The target is the Ig-like domain of human alpha-protein kinase 3.

Target sequence: PQVIRKIRVEQFPDASGSLKLWCQFFNILSDSVLTWAKDQRPVGEVGRSAGDEGPAALAIVQASPVDCGVYRCTIHNEHGSASTDFCLS

Starting nanobody, numbered sequentially like the target: QVQLQESGGGLVQAGGSLRLSCAASGTDTRYAAWGWYRQAPGKEREFVAAIYARGTADYADSVKGRFTISRDNAKNTVYLQMNSLKPEDTAVYYCAVFIPRRGSLNADDYWGQGTQVTVSS

Computed backbone of the complex, before any changes:
Amino acid sequence: PQVIRKIRVEQFPDASGSLKLWCQFFNILSDSVLTWAKDQRPVGEVGRSAGDEGPAALAIVQASPVDCGVYRCTIHNEHGSASTDFCLS
Amino acid sequence: QVQLQESGGGLVQAGGSLRLSCAASGTDTRYAAWGWYRQAPGKEREFVAAIYARGTADYADSVKGRFTISRDNAKNTVYLQMNSLKPEDTAVYYCAVFIPRRGSLNADDYWGQGTQVTVSS
Repeated sequence: PQVIRKIRVEQFPDASGSLKLWCQFFNILSDSVLTWAKDQRPVGEVGRSAGDEGPAALAIVQASPVDCGVYRCTIHNEHGSASTDFCLS
Repeated sequence: QVQLQESGGGLVQAGGSLRLSCAASGTDTRYAAWGWYRQAPGKEREFVAAIYARGTADYADSVKGRFTISRDNAKNTVYLQMNSLKPEDTAVYYCAVFIPRRGSLNADDYWGQGTQVTVSS
């Protein structure tokens, strides 16, 4: 798998202060697992079917200074792994 | 009272192998993630490996291909198999367990006391 879109951040339109981190991978030839880490600490894991190249997203509800850190999304399958990082400040 | 106990550290020659274990008590770890971290004297603690609830593993570049993380949910235990050890791997190794909290990305994390690994050349 390969990174097609590095992590970017968007605000939710509901003015809640919540953020969405999202990225996108392609060349997903087999069933895969996406993992999310914050400051090298595991925070999430989700399965992804072969061929599903849609956005991968992580929501931060009502973001605050404690949510600052380095976020990483990685996709894993039998063909390898790819990752992208983002420093949220 | 969540408690973590590391074991398996010691002195080994370069090129050798060690297997670290970390057993948790006082919590359910079936849905948790685990990590191994290390700290050499005078350096910051660094990530070594993580294993997620579904068994997905992730590794620092410096250990890929040499170290393997695994878990045994029935024993509430995580393992780190360390092969082809180098003097640069010398450090105190800490295990951590990350218990998910509902509605938050900030898991409750618990840490062991550490086990010394020394690799001589």

Every structure and outcome here reflects a prediction model's view of the interface, and none was measured at the bench.

Trial 1 was D58H, in CDR2, where Asp58 rested against the target's His76. The variant was predicted to hold on about as tightly as the starting design, which remained the current lead. His58 reached the target's Thr35 and Thr74, hydrogen bonding to the former, but the binder's Thr56 and Asn106 lost contacts, so gains and losses probably cancelled.

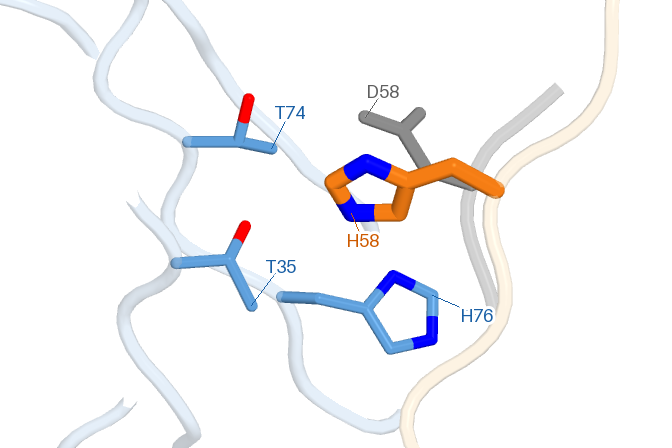
D58H near the target's Thr35, Thr74 and His76, with the old side chain gray, the new one orange and the target blue. Here and below, any dashes link polar atoms that lie close in one sampled model; a bond that most other predictions lack is treated as absent in the text.

Trial 2 was Y52R/F98D. Tyr52, in CDR2, lay across the target's Thr35, Pro42, Gly44 and Glu45 and hydrogen bonded to its Trp36 backbone; Phe98, in CDR3, leaned on Arg41 and Pro42. Predicted affinity was far lower, and no reliable pose emerged. Charges presumably replaced those aromatic faces poorly, though the two mutations could not be separated.

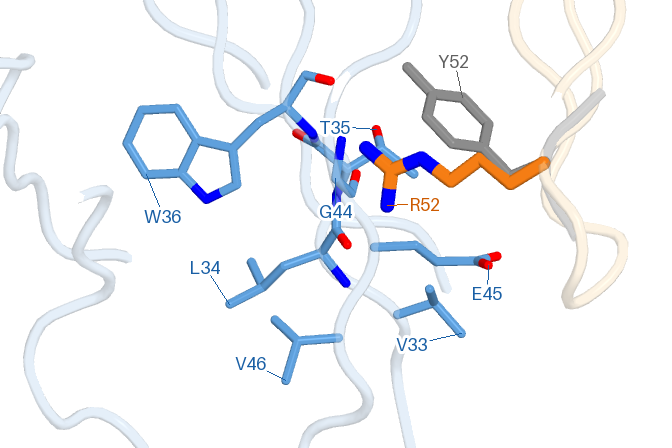
Y52R, laid onto the earlier pose, near the target's Thr35, Trp36 and Glu45.

Trial 3 changed that same tyrosine alone, with Y52L. The computed effect on binding was strongly negative, again without a dependable pose. Hydrophobicity was evidently not enough: leucine lacks both the flat ring and the hydroxyl that can reach the target's backbone.

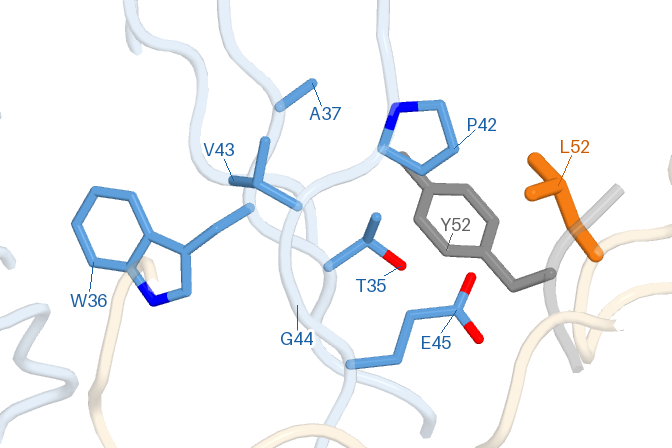
Y52L beside the target's Thr35, Trp36, Pro42 and Glu45.

Trial 4 combined A53G/G55E/A57I/F98L. The backbone of Ala53 bonded to the target's Glu45, Gly55 and Ala57 grazed Glu45 and His76 respectively, and Phe98 covered Arg41 and Pro42. The predicted advantage went to the current lead by a wide margin. The variant could not be placed with confidence; an acid beside the target's Glu45 or a looser CDR2 were possible causes.

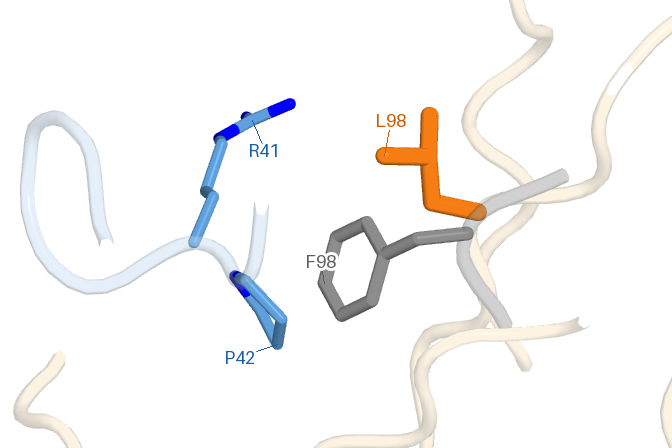
F98L, laid onto the earlier pose, by the target's Arg41 and Pro42.

Trial 5 was A33G/Y52L/A57Q/L105N. Besides Tyr52 and Ala57, it altered Ala33 in CDR1, which touched the target's Pro42, and Leu105 in CDR3, which sat on its Leu58 and Ile60. Modelled binding suffered badly, leaving no credible pose. Y52L had done as much alone, so little could be learned about the other mutations.

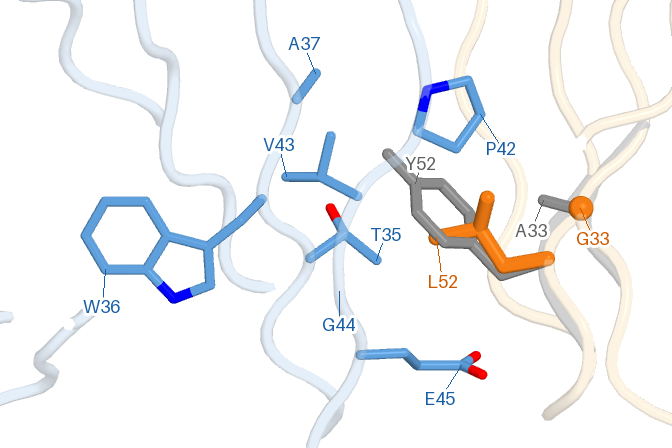
Y52L and A33G, laid onto the earlier pose, near the target's Thr35, Pro42 and Glu45.

Trial 6, Y52T/L105I, revisited the tyrosine over the target's Pro42 and the leucine on its Leu58 and Ile60. The binder was predicted to hold on far more loosely than the current lead. Its pose was uncertain, as with every replacement of Tyr52, although the isoleucine may have contributed.

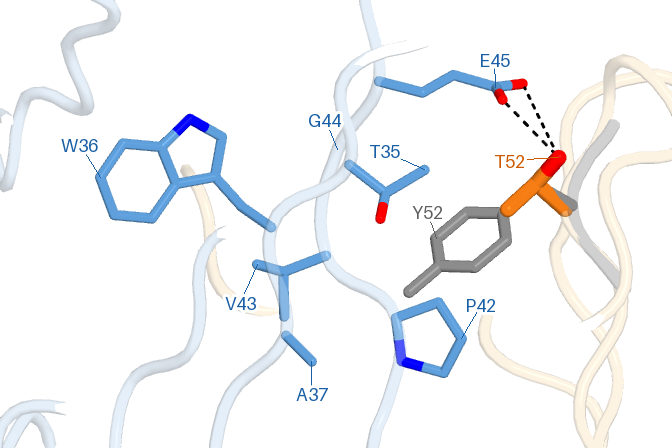
Y52T among the target's Thr35, Trp36, Pro42 and Glu45.

Trial 7 was A57L, at the CDR2 alanine that just brushed the target's His76. Predicted affinity was about the same. Leucine made no more of that contact, suggesting that this side chain pointed largely away from the target.

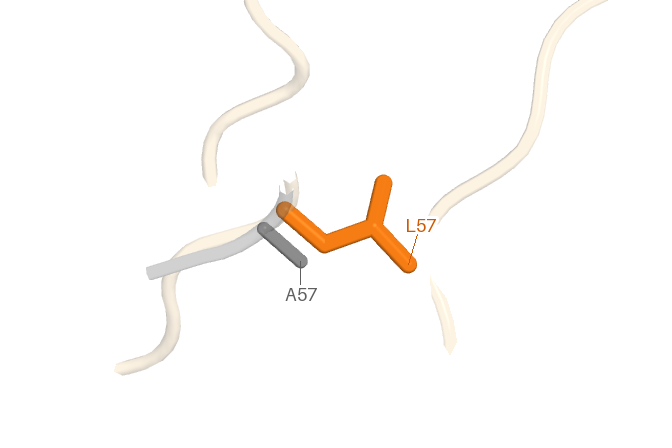
A57L, with no target residue close enough to draw.

Trial 8 was A53V/R54H/D58W/F98Y. Ala53 and Arg54 both offered backbone hydrogen bonds to the target's Glu45, Asp58 met His76, and Phe98 met Arg41 and Pro42. The computed effect was strongly negative, and the pose unresolved. Added bulk may have disturbed CDR2 around that glutamate, but no mutation could be singled out.

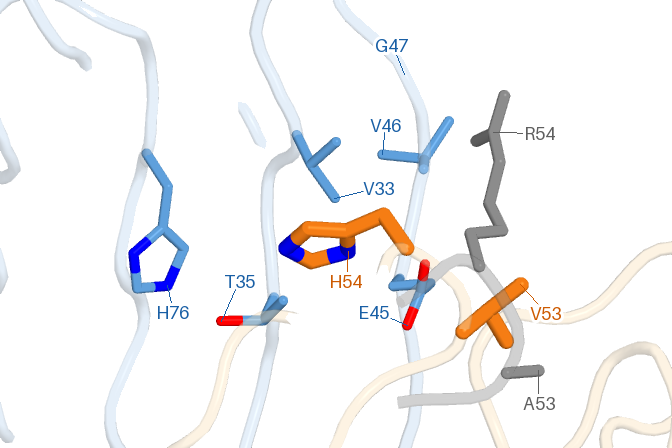
R54H and A53V near the target's Val33, Glu45 and Val46.

Trial 9 was Y31H, at a CDR1 residue with no steady target contact. In predicted binding, it roughly tied with the current lead. Histidine also stayed clear of the target, and a new contact between the binder's Ala50 and the target's Pro42 made no evident difference.

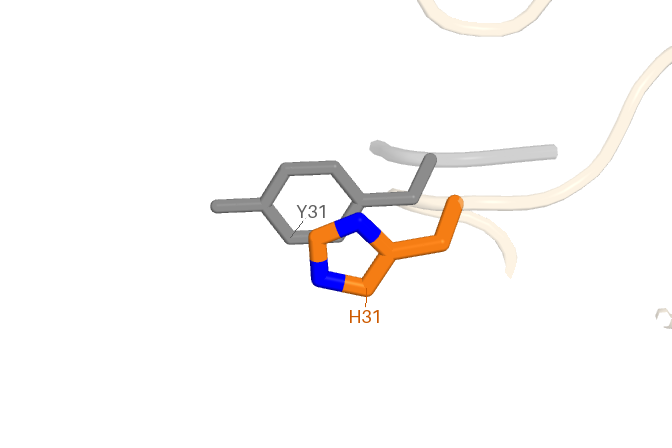
Y31H, with no target residue within drawing range.

Trial 10 was R54K, where arginine lay against the target's Glu45 and bonded to it through the main chain. Modelled binding was essentially unaffected. Lysine kept both interactions, as one might expect of another long, basic side chain.

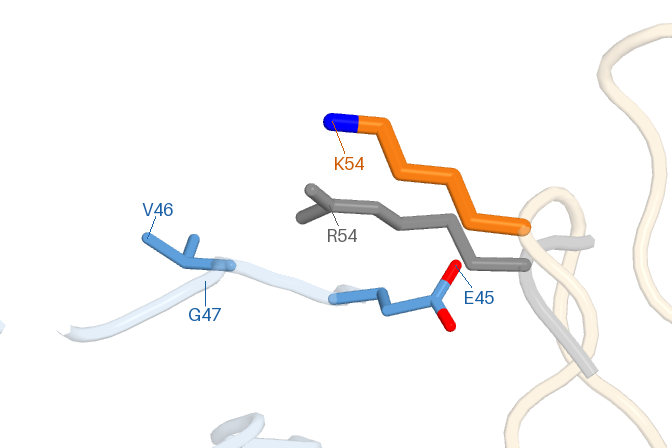
R54K beside the target's Glu45, Val46 and Gly47.

Trial 11, A57S, returned to the alanine at the fringe of the target's His76. The variant was expected to hold on about as tightly as the current lead, still the starting design. Serine only skimmed the histidine, so this position seemed indifferent to modest changes in size or polarity.

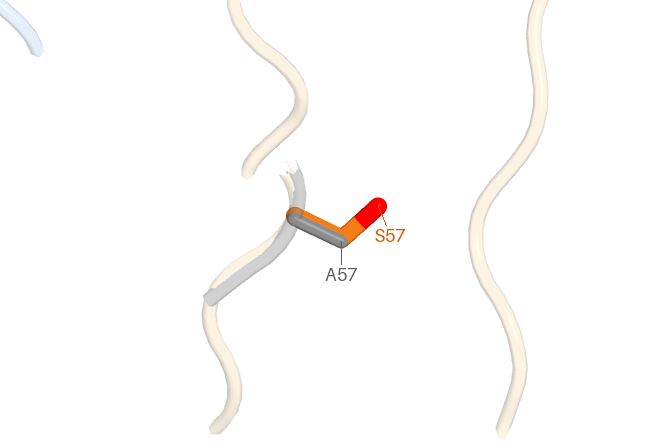
A57S, with no target residue near enough to show.

Trial 12 was T56I/G103R. Thr56, in CDR2, touched the target's Val33, Thr35 and His76 and hydrogen bonded to Glu45; Gly103, in CDR3, had no steady partner. Predicted affinity was far higher, and the variant became the current lead. Ile56 gave up the hydrogen bond but kept the packing, while Arg103 only grazed the target's Val61. Nearby contacts shifted too, with the binder's Arg54 reaching Val33 and its Tyr37 reaching Arg41. A more hydrophobic cover for the target's strand surface was a plausible explanation, but neither mutation was tested alone.

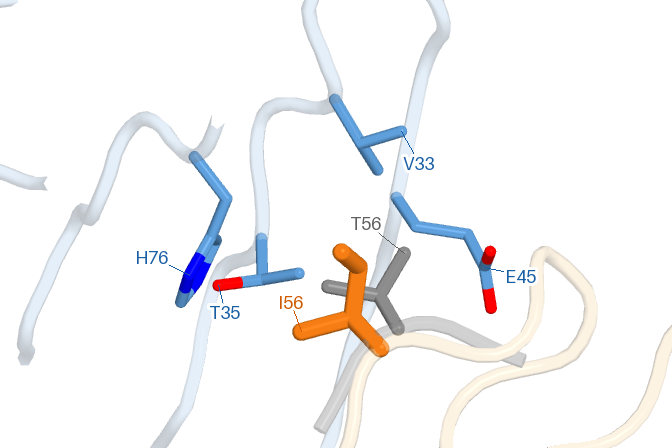
T56I against the target's Val33, Thr35, Glu45 and His76.

Trial 13 was N106Q, in CDR3, where the asparagine now shared a main-chain hydrogen bond with the target's Val43. The computed effect on binding was positive, and this variant took over as the current lead. Gln106 lay against the target's Ile60 and hydrogen bonded to Asp67 and the Val61 backbone. The binder's Leu105 also gained the target's Leu21, Trp36 and Val43. The extra methylene apparently let the amide reach new partners while its neighbour settled deeper.

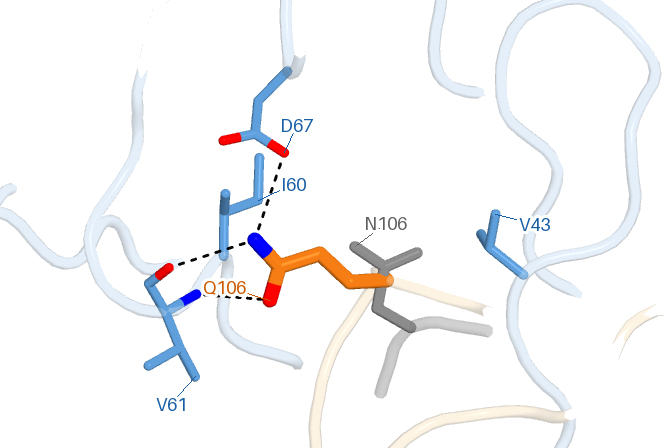
N106Q near the target's Val43, Ile60, Val61 and Asp67.

Trial 14 was A33T/L105P. Ala33 touched the target's Pro42, while Leu105 filled a pocket of Leu21, Trp36, Val43, Leu58, Ile60 and Tyr71 and paired with the Ala59 backbone. The prediction heavily favored the current lead. Thr33 kept its contact, but Pro105 touched only the target's Leu58, Ala59 and Ile60, and packing elsewhere loosened. Proline, short and without a backbone NH, lost both the depth and the hydrogen bond, making it the likelier cause.

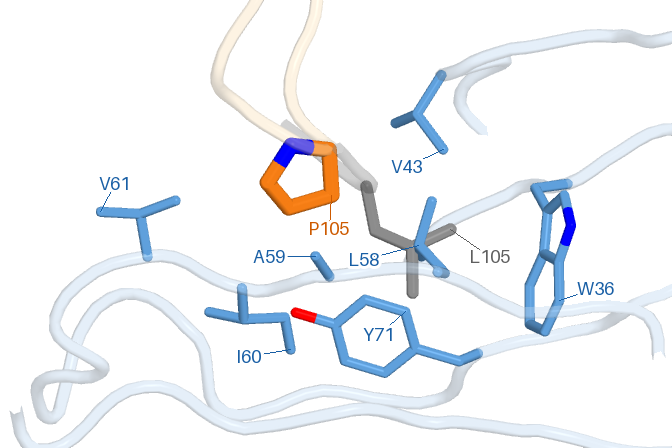
L105P by the target's Trp36, Val43, Leu58, Ala59 and Ile60.

Trial 15 was I56L/F98I, changing the isoleucine on the target's Val33, Thr35 and His76 and the phenylalanine on its Arg41 and Pro42. Predicted binding was largely unaffected, and the current lead stayed. Leu56 retained only His76 and Ile98 only Pro42, but the binder's Arg103 and Ser104 gained hydrogen bonds to the target's Ala59 backbone, perhaps compensating.

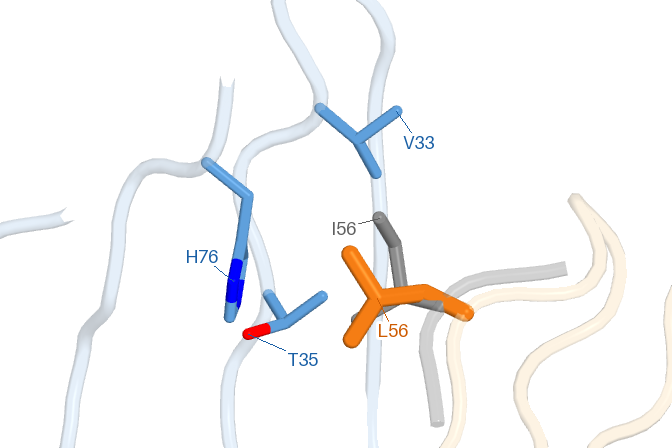
I56L near the target's Val33, Thr35 and His76.

Trial 16 was F98Y/L105A, again at the ring over the target's Arg41 and Pro42 and the leucine in its pocket. The binder was predicted to hold on more loosely than the current lead. Tyr98 preserved the ring's contacts, whereas Ala105 kept the backbone bond to Ala59 but packed only against Leu58. The emptied pocket was the probable cost.

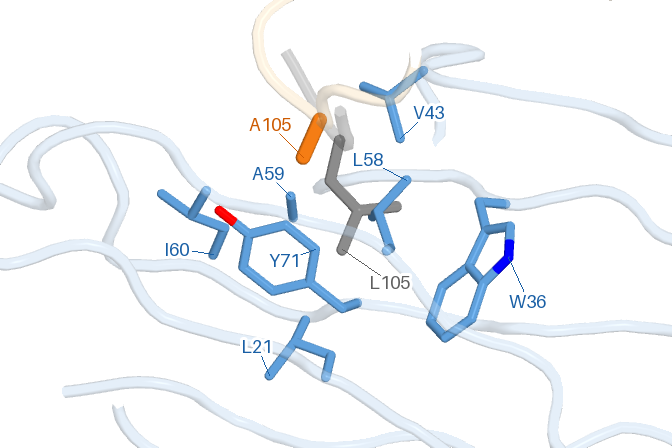
L105A by the target's Leu21, Trp36, Leu58, Ala59 and Tyr71.

Trial 17 was D28I/A33L/S104T/D109E. In CDR1, Asp28 had no steady partner and Ala33 touched the target's Pro42; in CDR3, Ser104 skimmed Val43, Leu58, Ala59 and Val61, and Asp109 formed a salt bridge with Arg41. Predicted affinity was higher, making this the current lead. Leu33 spread across the target's Pro42, Val43 and Gly44, while the other replacements behaved like their predecessors. The binder's Pro100 also reached Val43, and its Arg103 paired with the Ala59 backbone. Fuller packing by Leu33 may explain the gain, though it was not isolated.

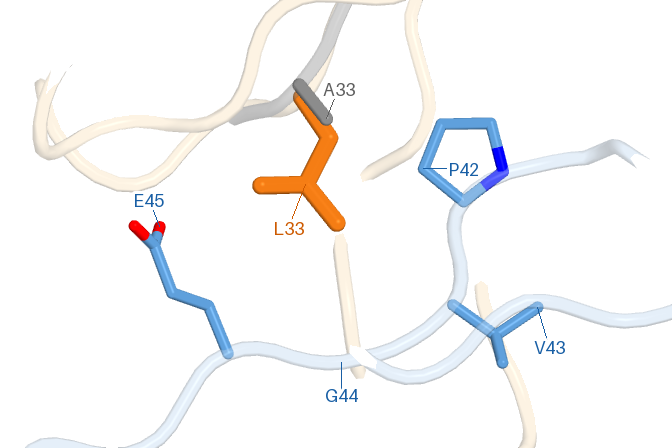
A33L over the target's Pro42, Val43, Gly44 and Glu45.

That variant was the best overall, carrying D28I/A33L/T56I/G103R/S104T/N106Q/D109E, with a confidently modelled interface and far better predicted binding than the start.

Its sequence: QVQLQESGGGLVQAGGSLRLSCAASGTITRYALWGWYRQAPGKEREFVAAIYARGIADYADSVKGRFTISRDNAKNTVYLQMNSLKPEDTAVYYCAVFIPRRRTLQADEYWGQGTQVTVSS

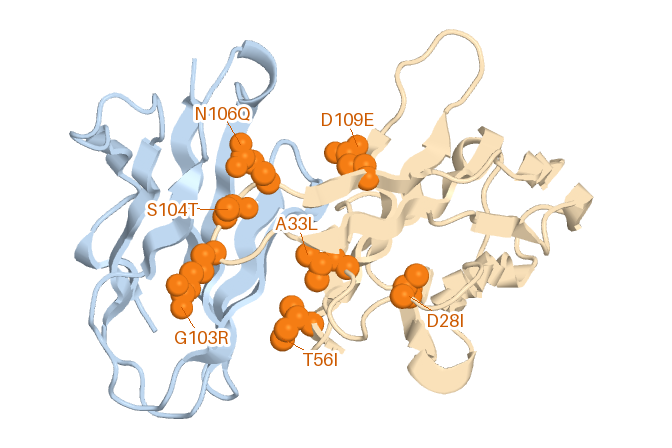
The final complex, with the target pale blue, the binder pale orange and side chains that differ from the start as orange spheres.

The predictions favored a binder with tyrosine at 52, lying over the target's Thr35, Pro42 and Glu45, and leucine at 105, filling the pocket around Trp36, Leu58 and Ile60. Beside it, glutamine at 106 suited the target's Asp67 and Val61 backbone. With less certainty, they favored hydrophobic side chains at binder positions 33, 56 and 98. The best design also kept an acid at 109 for the target's Arg41 and a basic residue at 54, with the CDR2 backbone bonded to Glu45. Binder positions 31, 57 and 58 tolerated the single mutations tried but offered no gain. The changes to avoid were replacing Tyr52, putting a short side chain or proline at 105, and, more tentatively, remodelling several residues of the CDR2 turn at once.